Interviewer: How does a small helical binder grip a surface made mostly of loops, where exposed backbone and polar groups lie among hydrophobic side chains?

Designer: It has to cover the greasy patches while leaving polar groups a partner or access to water. Here that surface belongs to a bacterial macro domain-containing protein. All the structures and outcomes we discuss come from computation, not experiment.

Interviewer: The target sequence is: MKRVSARYIDKLADNEIFVFGSNTQGAHGGGAAKMAMNFGAIYGKPFGLQGKTFAIPTIDYTKSGKMSIESIKEYVDKFLDFTKENKDKKFLVTEIGCGIAGFKVSDIAPLFKEAIKDKYDNVYLPQSFIDYLMK

The starting minibinder, 63 residues long, is: DEFYERQNALSAEMMAFGKKHEEGYELADELLESTHLNADDPEKREKILAEYKKKFAELKAAN

The predicted pose of the binder on its target:
Amino acid sequence: MKRVSARYIDKLADNEIFVFGSNTQGAHGGGAAKMAMNFGAIYGKPFGLQGKTFAIPTIDYTKSGKMSIESIKEYVDKFLDFTKENKDKKFLVTEIGCGIAGFKVSDIAPLFKEAIKDKYDNVYLPQSFIDYLMK
Amino acid sequence: DEFYERQNALSAEMMAFGKKHEEGYELADELLESTHLNADDPEKREKILAEYKKKFAELKAAN
């Protein structure tokens, strides 16, 4: 698959959407969420399109332990549905959940398995996710 | 868990303050990340909670 998002994204073309991992409160203060603020992310909005970004919750600071993969999958599925309704945009997915949230690529990449298919031709994945899914 | 109830109450106040003064959102994230990184150290996360209560009081007084 050739639809790869860059490891470091510091600029966005007009039709590009930065897809980042958020906390369930939408505090957006660290990691990719802090970078997303430069692209129009909205404080207090943990999920969905905001400016030239799209937030996917991967960490819930209100509880001990990790978010369930099942709950993250629900958000990812909604994201993928959104991309089908917004074909004029390119969605640049980062390694969501693989930082402070504590997930491995092997935990998260499977949630994007369908995004390899041609019907998701506007979804760009991290090379690490593509490598996992293609093995 | 009583710690998370206290933490969550404080972060919610900070987030609400953030609607008018964005520093509230930044402070909430710092609190939440710091306690998360110290989840296995009950004494340290209590110190962090107390520290951020103080920081938030100072932020409110300045605005």

Mutations are always in the binder, and each mutant is compared with the incumbent, the best design so far. Give me a call on Asp29→Glu/Leu32→Lys: keep, cut, or indifferent? In helix 2, Asp29 lies against target Ala27 and Gly29 and hydrogen-bonds to Asn23 and the Gly29 and Gly30 backbone. Leu32 rests on target Tyr61.

Designer: Cut; predicted binding worsens sharply, and no reliable pose emerges. A longer acid may overshoot its partners, or lysine may bring charge to a hydrophobic contact.

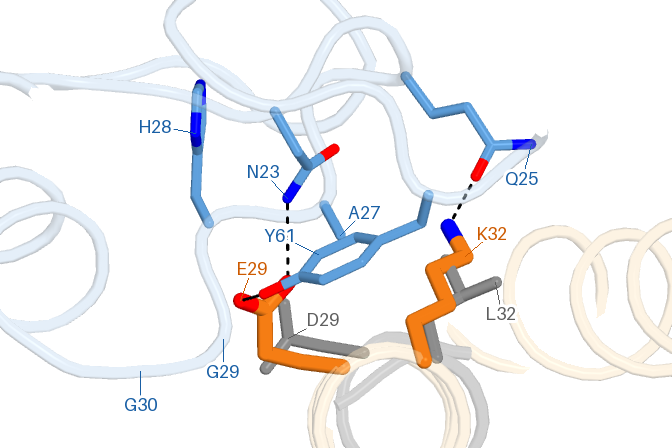
Asp29→Glu/Leu32→Lys near target Asn23, Gly29 and Tyr61, with old side chains gray, new ones orange and target residues blue. In every panel, a dashed line is a polar contact in that particular model; the description keeps to bonds found in a majority of the models.

Interviewer: Predict the consequence of Glu33→Asn for target engagement. This helix 2 glutamate leans on target Ile100.

Designer: Much weaker predicted engagement, with no convincing placement. Asparagine is shorter and less comfortable in a helix, so both reach and stability may suffer.

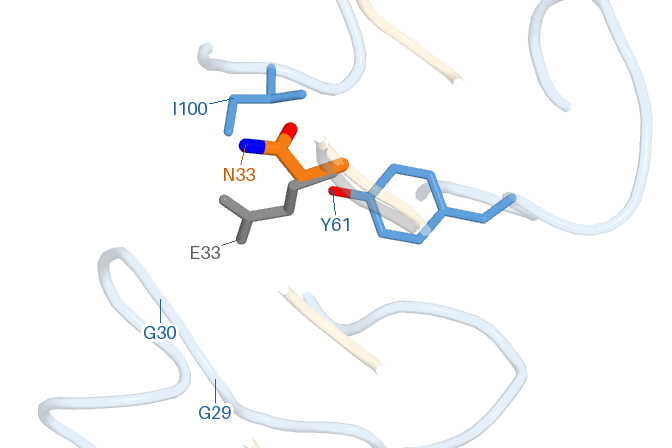
Glu33→Asn near target Tyr61 and Ile100.

Interviewer: After Tyr25→Glu/Asp29→Leu, how well does this binder bind? Tyr25, in helix 2, meets target Tyr43, and Asp29 bonds to the glycine-rich loop.

Designer: Far less well, the model suggests, and its position is uncertain. Losing either an aromatic contact or a polar side chain beside exposed backbone could be responsible.

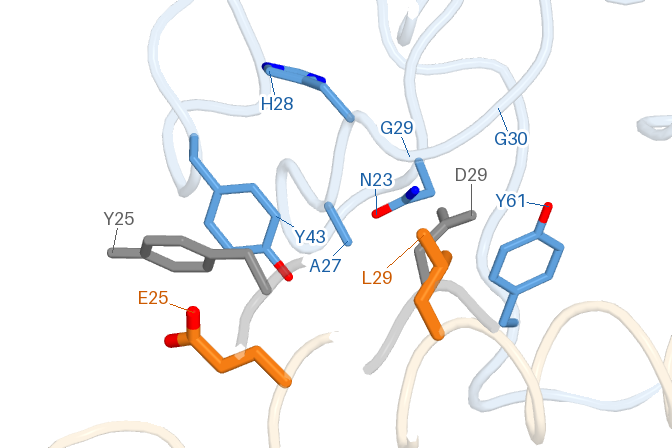
Tyr25→Glu/Asp29→Leu near target Asn23, Gly29 and Tyr43.

Interviewer: What is your call on Asp29→Asn/Leu32→Phe? These residues touch the target's glycine-rich loop and Tyr61, respectively.

Designer: Keep; predicted binding improves, making this the incumbent. Asn29 stays against target Ala27 and Gly29 without the old hydrogen bonds, while Phe32 spans Gln25, Ala27 and Tyr61. Binder Ser11 also loses its bond to target Gln25. Broader packing or the removal of a charge may outweigh those losses.

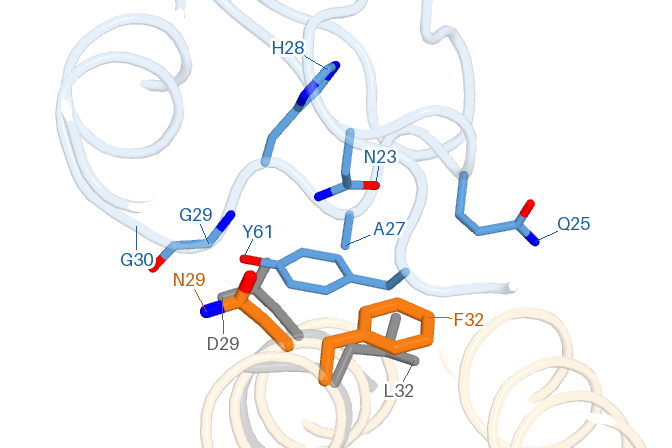
Asp29→Asn/Leu32→Phe near target Gln25, Ala27, Gly29 and Tyr61.

Interviewer: Predict the consequence of Tyr25→Ile, where the ring sits against target Tyr43.

Designer: Probably much weaker engagement. Ile25 still touches target Tyr43 and adds Ala27, so the contacts alone don't explain it. A short, branched side chain may fit this spot poorly.

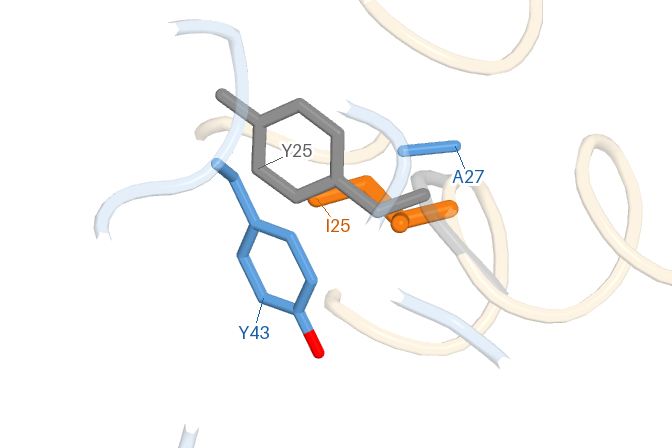
Tyr25→Ile beside target Ala27 and Tyr43.

Interviewer: How well does it bind after Tyr4→Trp/Phe32→Tyr? Tyr4, in helix 1, lies along target Thr62, Lys63 and Ser64. Phe32 covers target Gln25, Ala27 and Tyr61.

Designer: Far less well by prediction, with no dependable pose. The larger ring could crowd the loop, or the new hydroxyl could be buried without a partner.

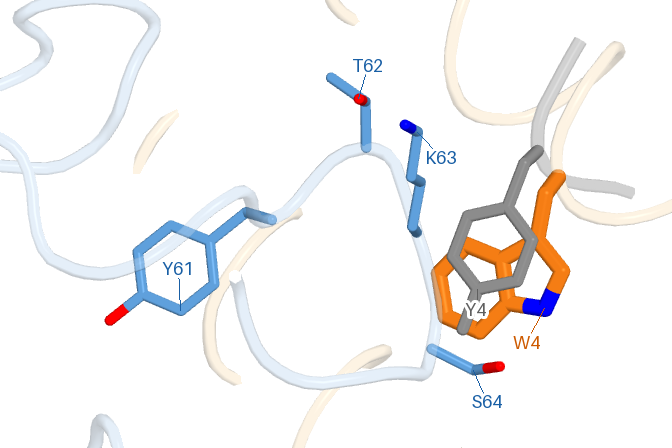
Tyr4→Trp beside target Thr62, Lys63 and Ser64.

Interviewer: Keep or cut Asn29→Asp/His36→Phe? Asn29 touches target Ala27 and Gly29. His36, in helix 2, nestles among target Ile59, Tyr61 and Ile100 and hydrogen-bonds to the Ile100 backbone.

Designer: Cut; computed binding falls steeply. Phe36 retains those neighbours and adds target Ser64 and Gly65, but cannot make the hydrogen bond. Asp29 touches only target Gly29. The lost bond or the restored charge may cost more than the extra packing repays.

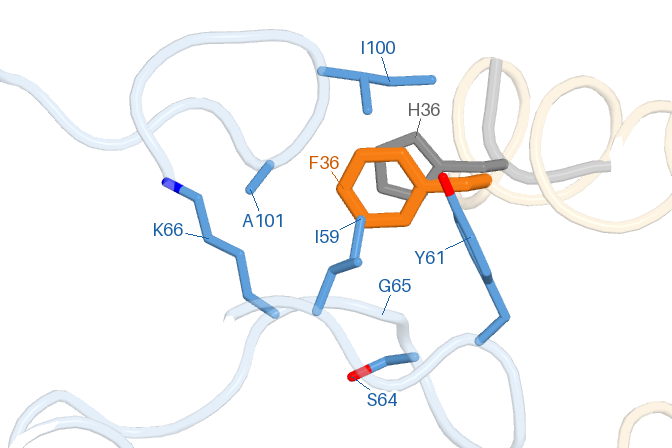
His36→Phe among target Ile59, Tyr61, Ser64, Gly65 and Ile100.

Interviewer: What does Met15→Ile do to engagement? The methionine reaches from helix 1 to target Gln25 and Ala27.

Designer: Probably strengthens it, and this becomes the incumbent. Ile15 touches only target Gln25, but binder Tyr25 gains target Ala27 and Gly44. The more compact side chain may let its neighbour settle closer.

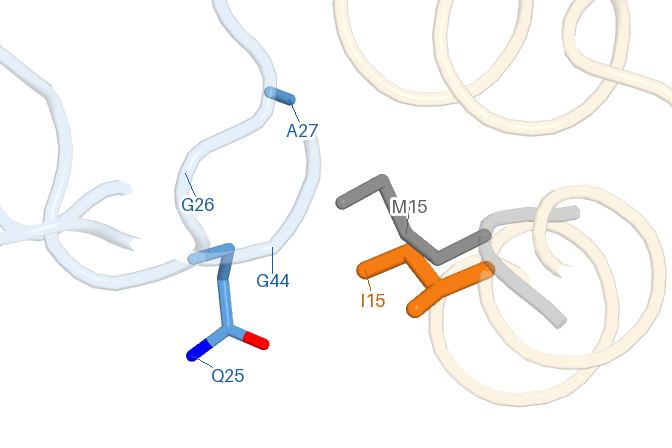
Met15→Ile near target Gln25, Ala27 and Gly44.

Interviewer: After Glu22→Pro/Phe32→Ile, how well does it bind? Glu22, in helix 2, contacts target Tyr43, and Phe32 still covers Gln25, Ala27 and Tyr61.

Designer: Probably far less well; the model finds no trustworthy arrangement. Proline could distort the helix, and isoleucine may fit poorly against target Tyr61.

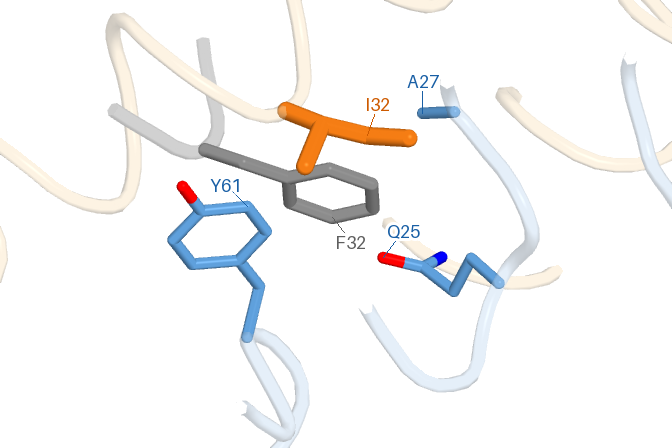
Phe32→Ile near target Gln25, Ala27 and Tyr61.

Interviewer: Give me a call on Glu5→Lys/Asn29→Asp. Glu5, in helix 1, has no lasting target contact, while Asn29 borders the glycine-rich loop.

Designer: Cut; predicted binding is much worse and the pose unresolved. Both mutants that restore Asp29 fare badly, which casts suspicion on the charge, but each carries another mutation.

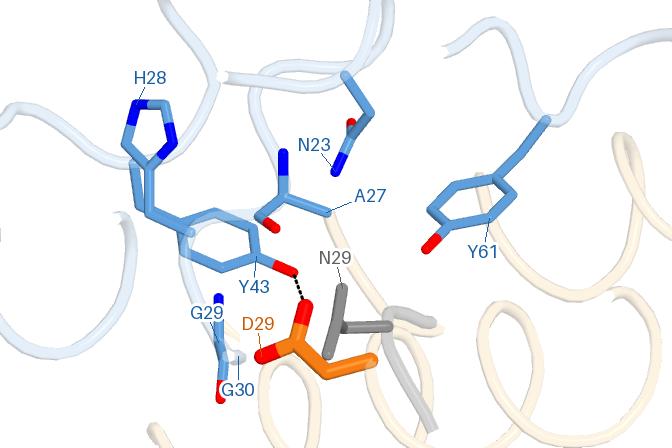
Asn29→Asp near target Asn23, Ala27, Gly29 and Gly30.

Interviewer: Predict the consequence of Lys19→Tyr. This helix 1 lysine has no consistent contact with the target.

Designer: Probably weaker engagement. The tyrosine finds no steady partner either, so the contacts offer no explanation.

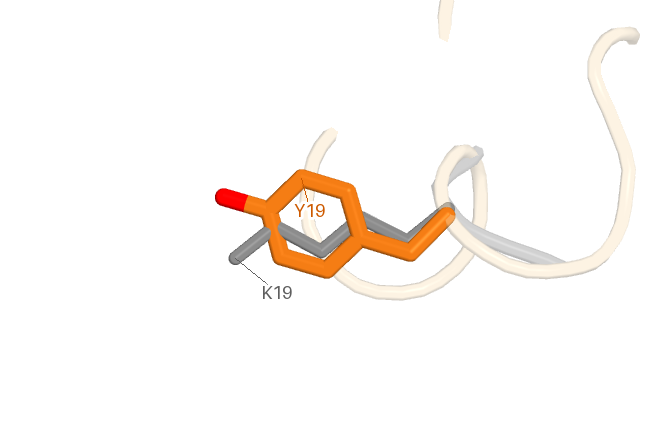
Lys19→Tyr, with no target residue close enough to be drawn.

Interviewer: How well does it bind after Glu22→Ala, which trims a side chain resting on target Tyr43?

Designer: Probably less well than before. Ala22 still touches target Tyr43, but distant binder Tyr4 loses target Lys63, perhaps because the whole binder shifts a little.

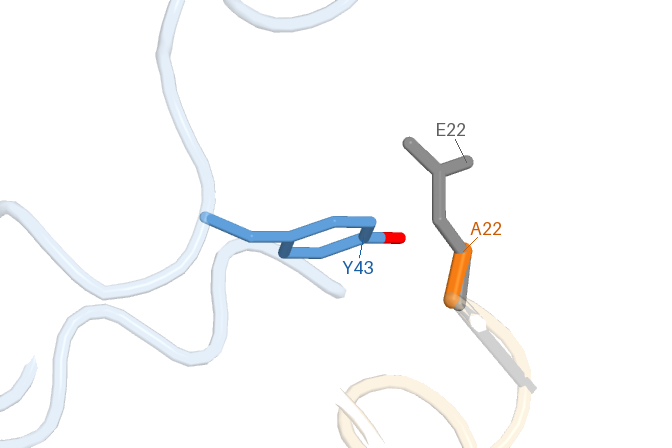
Glu22→Ala beside target Tyr43.

Interviewer: Your call on Gln7→Leu/Glu26→Lys? Gln7, in helix 1, hydrogen-bonds to the backbone of target Tyr61. Glu26, in helix 2, only grazes target Tyr43.

Designer: Cut; modelled binding worsens. Leu7 merely brushes target Tyr61, Lys26 remains marginal at Tyr43, and binder Tyr4 again loses target Lys63. The missing hydrogen bond is a plausible cause, though the charge reversal may contribute.

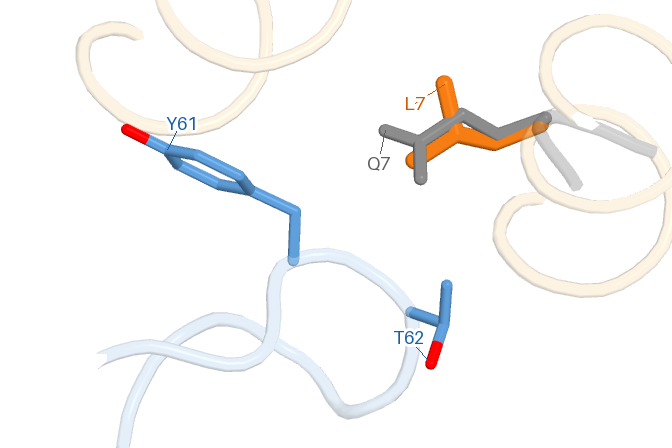
Gln7→Leu near target Tyr61 and Thr62.

Interviewer: Predict the consequence of Tyr25→Arg/Phe32→Met. Tyr25 now touches target Ala27, Tyr43 and Gly44, and Phe32 touches Gln25, Ala27 and Tyr61.

Designer: Probably stronger engagement, so we have a new incumbent. Arg25 contacts just target Tyr43, and Met32 just Tyr61. Binder Ile15 gains target Ala27 and Tyr43, while binder Glu22 leaves Tyr43. Long, flexible side chains may let the helices reseat while still covering the target's rings, but neither mutation can be credited alone.

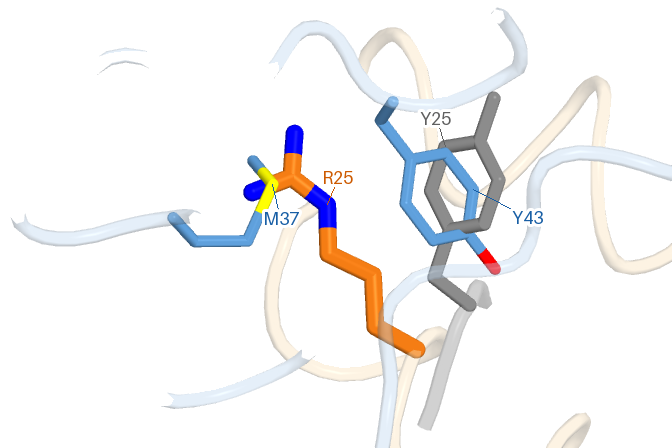
Tyr25→Arg near target Met37 and Tyr43, with the old binder laid onto the new pose.

Interviewer: How well does this incumbent bind after Lys19→Tyr? Here the lysine skims target Tyr43 and Gly44.

Designer: Probably about as well as before, so the incumbent stays. Tyr19 now lies against target Tyr43, which may offset whatever the same mutation cost earlier.

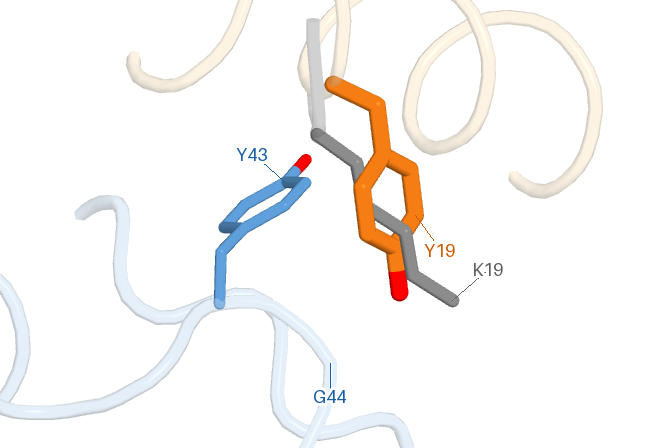
Lys19→Tyr near target Tyr43 and Gly44.

Interviewer: Give me a call on Tyr4→Val/Arg25→Ala. Tyr4 lines target Thr62, Lys63 and Ser64, and Arg25 rests on target Tyr43.

Designer: Cut; predicted binding drops heavily, with no credible pose. Shortening both side chains probably removes support at separate parts of the interface.

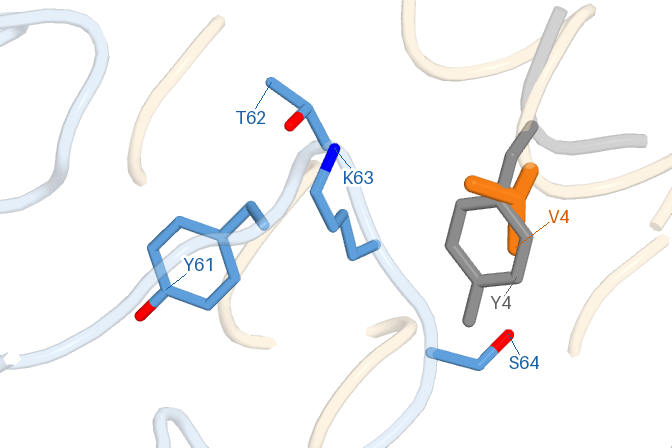
Tyr4→Val near target Thr62, Lys63 and Ser64.

Interviewer: Which design comes out best overall?

Designer: The one carrying Met15→Ile/Tyr25→Arg/Asp29→Asn/Leu32→Met. It is predicted to bind far better than the start, with a confidently modelled interface. Its sequence is: DEFYERQNALSAEMIAFGKKHEEGRELANELMESTHLNADDPEKREKILAEYKKKFAELKAAN

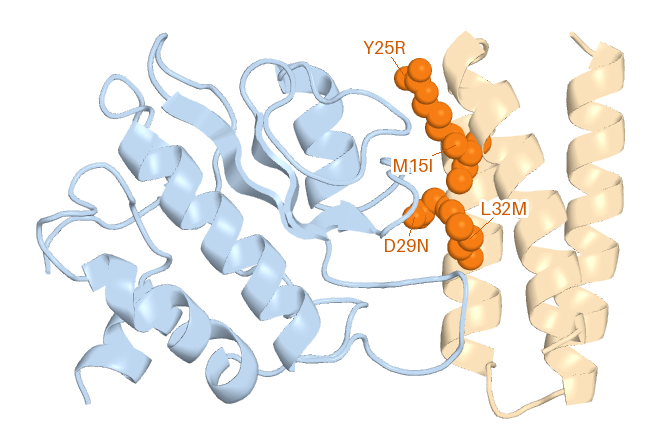
The final complex, with the target pale blue, the binder pale orange and side chains that differ from the start as orange spheres.

Interviewer: So what does this target want from a binder?

Designer: In helix 1, the predictions favor Tyr4 along the target's Thr62 to Ser64 loop, and amides at Gln7 and Asn8 to bond with the backbone of target Tyr61 and Thr62. Compact, hydrophobic Ile15 covers target Gln25, Ala27 and Tyr43.

In helix 2, they favor a long side chain such as Arg25 on target Tyr43, small, neutral Asn29 against target Gly29, and hydrophobic Met32 on target Tyr61. Glu33, His36 and Leu37 gather around target Ile100. His36 also touches target Ile59 and Tyr61, though its earlier hydrogen bond is absent from the final model.

They argue against asparagine at binder position 33 and isoleucine at 25. More tentatively, since the evidence comes from paired mutations, they disfavor resizing Tyr4, replacing Gln7 or His36 with hydrophobic residues, putting an acid at 29, and placing polar or β-branched side chains at 32. Extra contacts alone do not ensure better predicted binding at this site.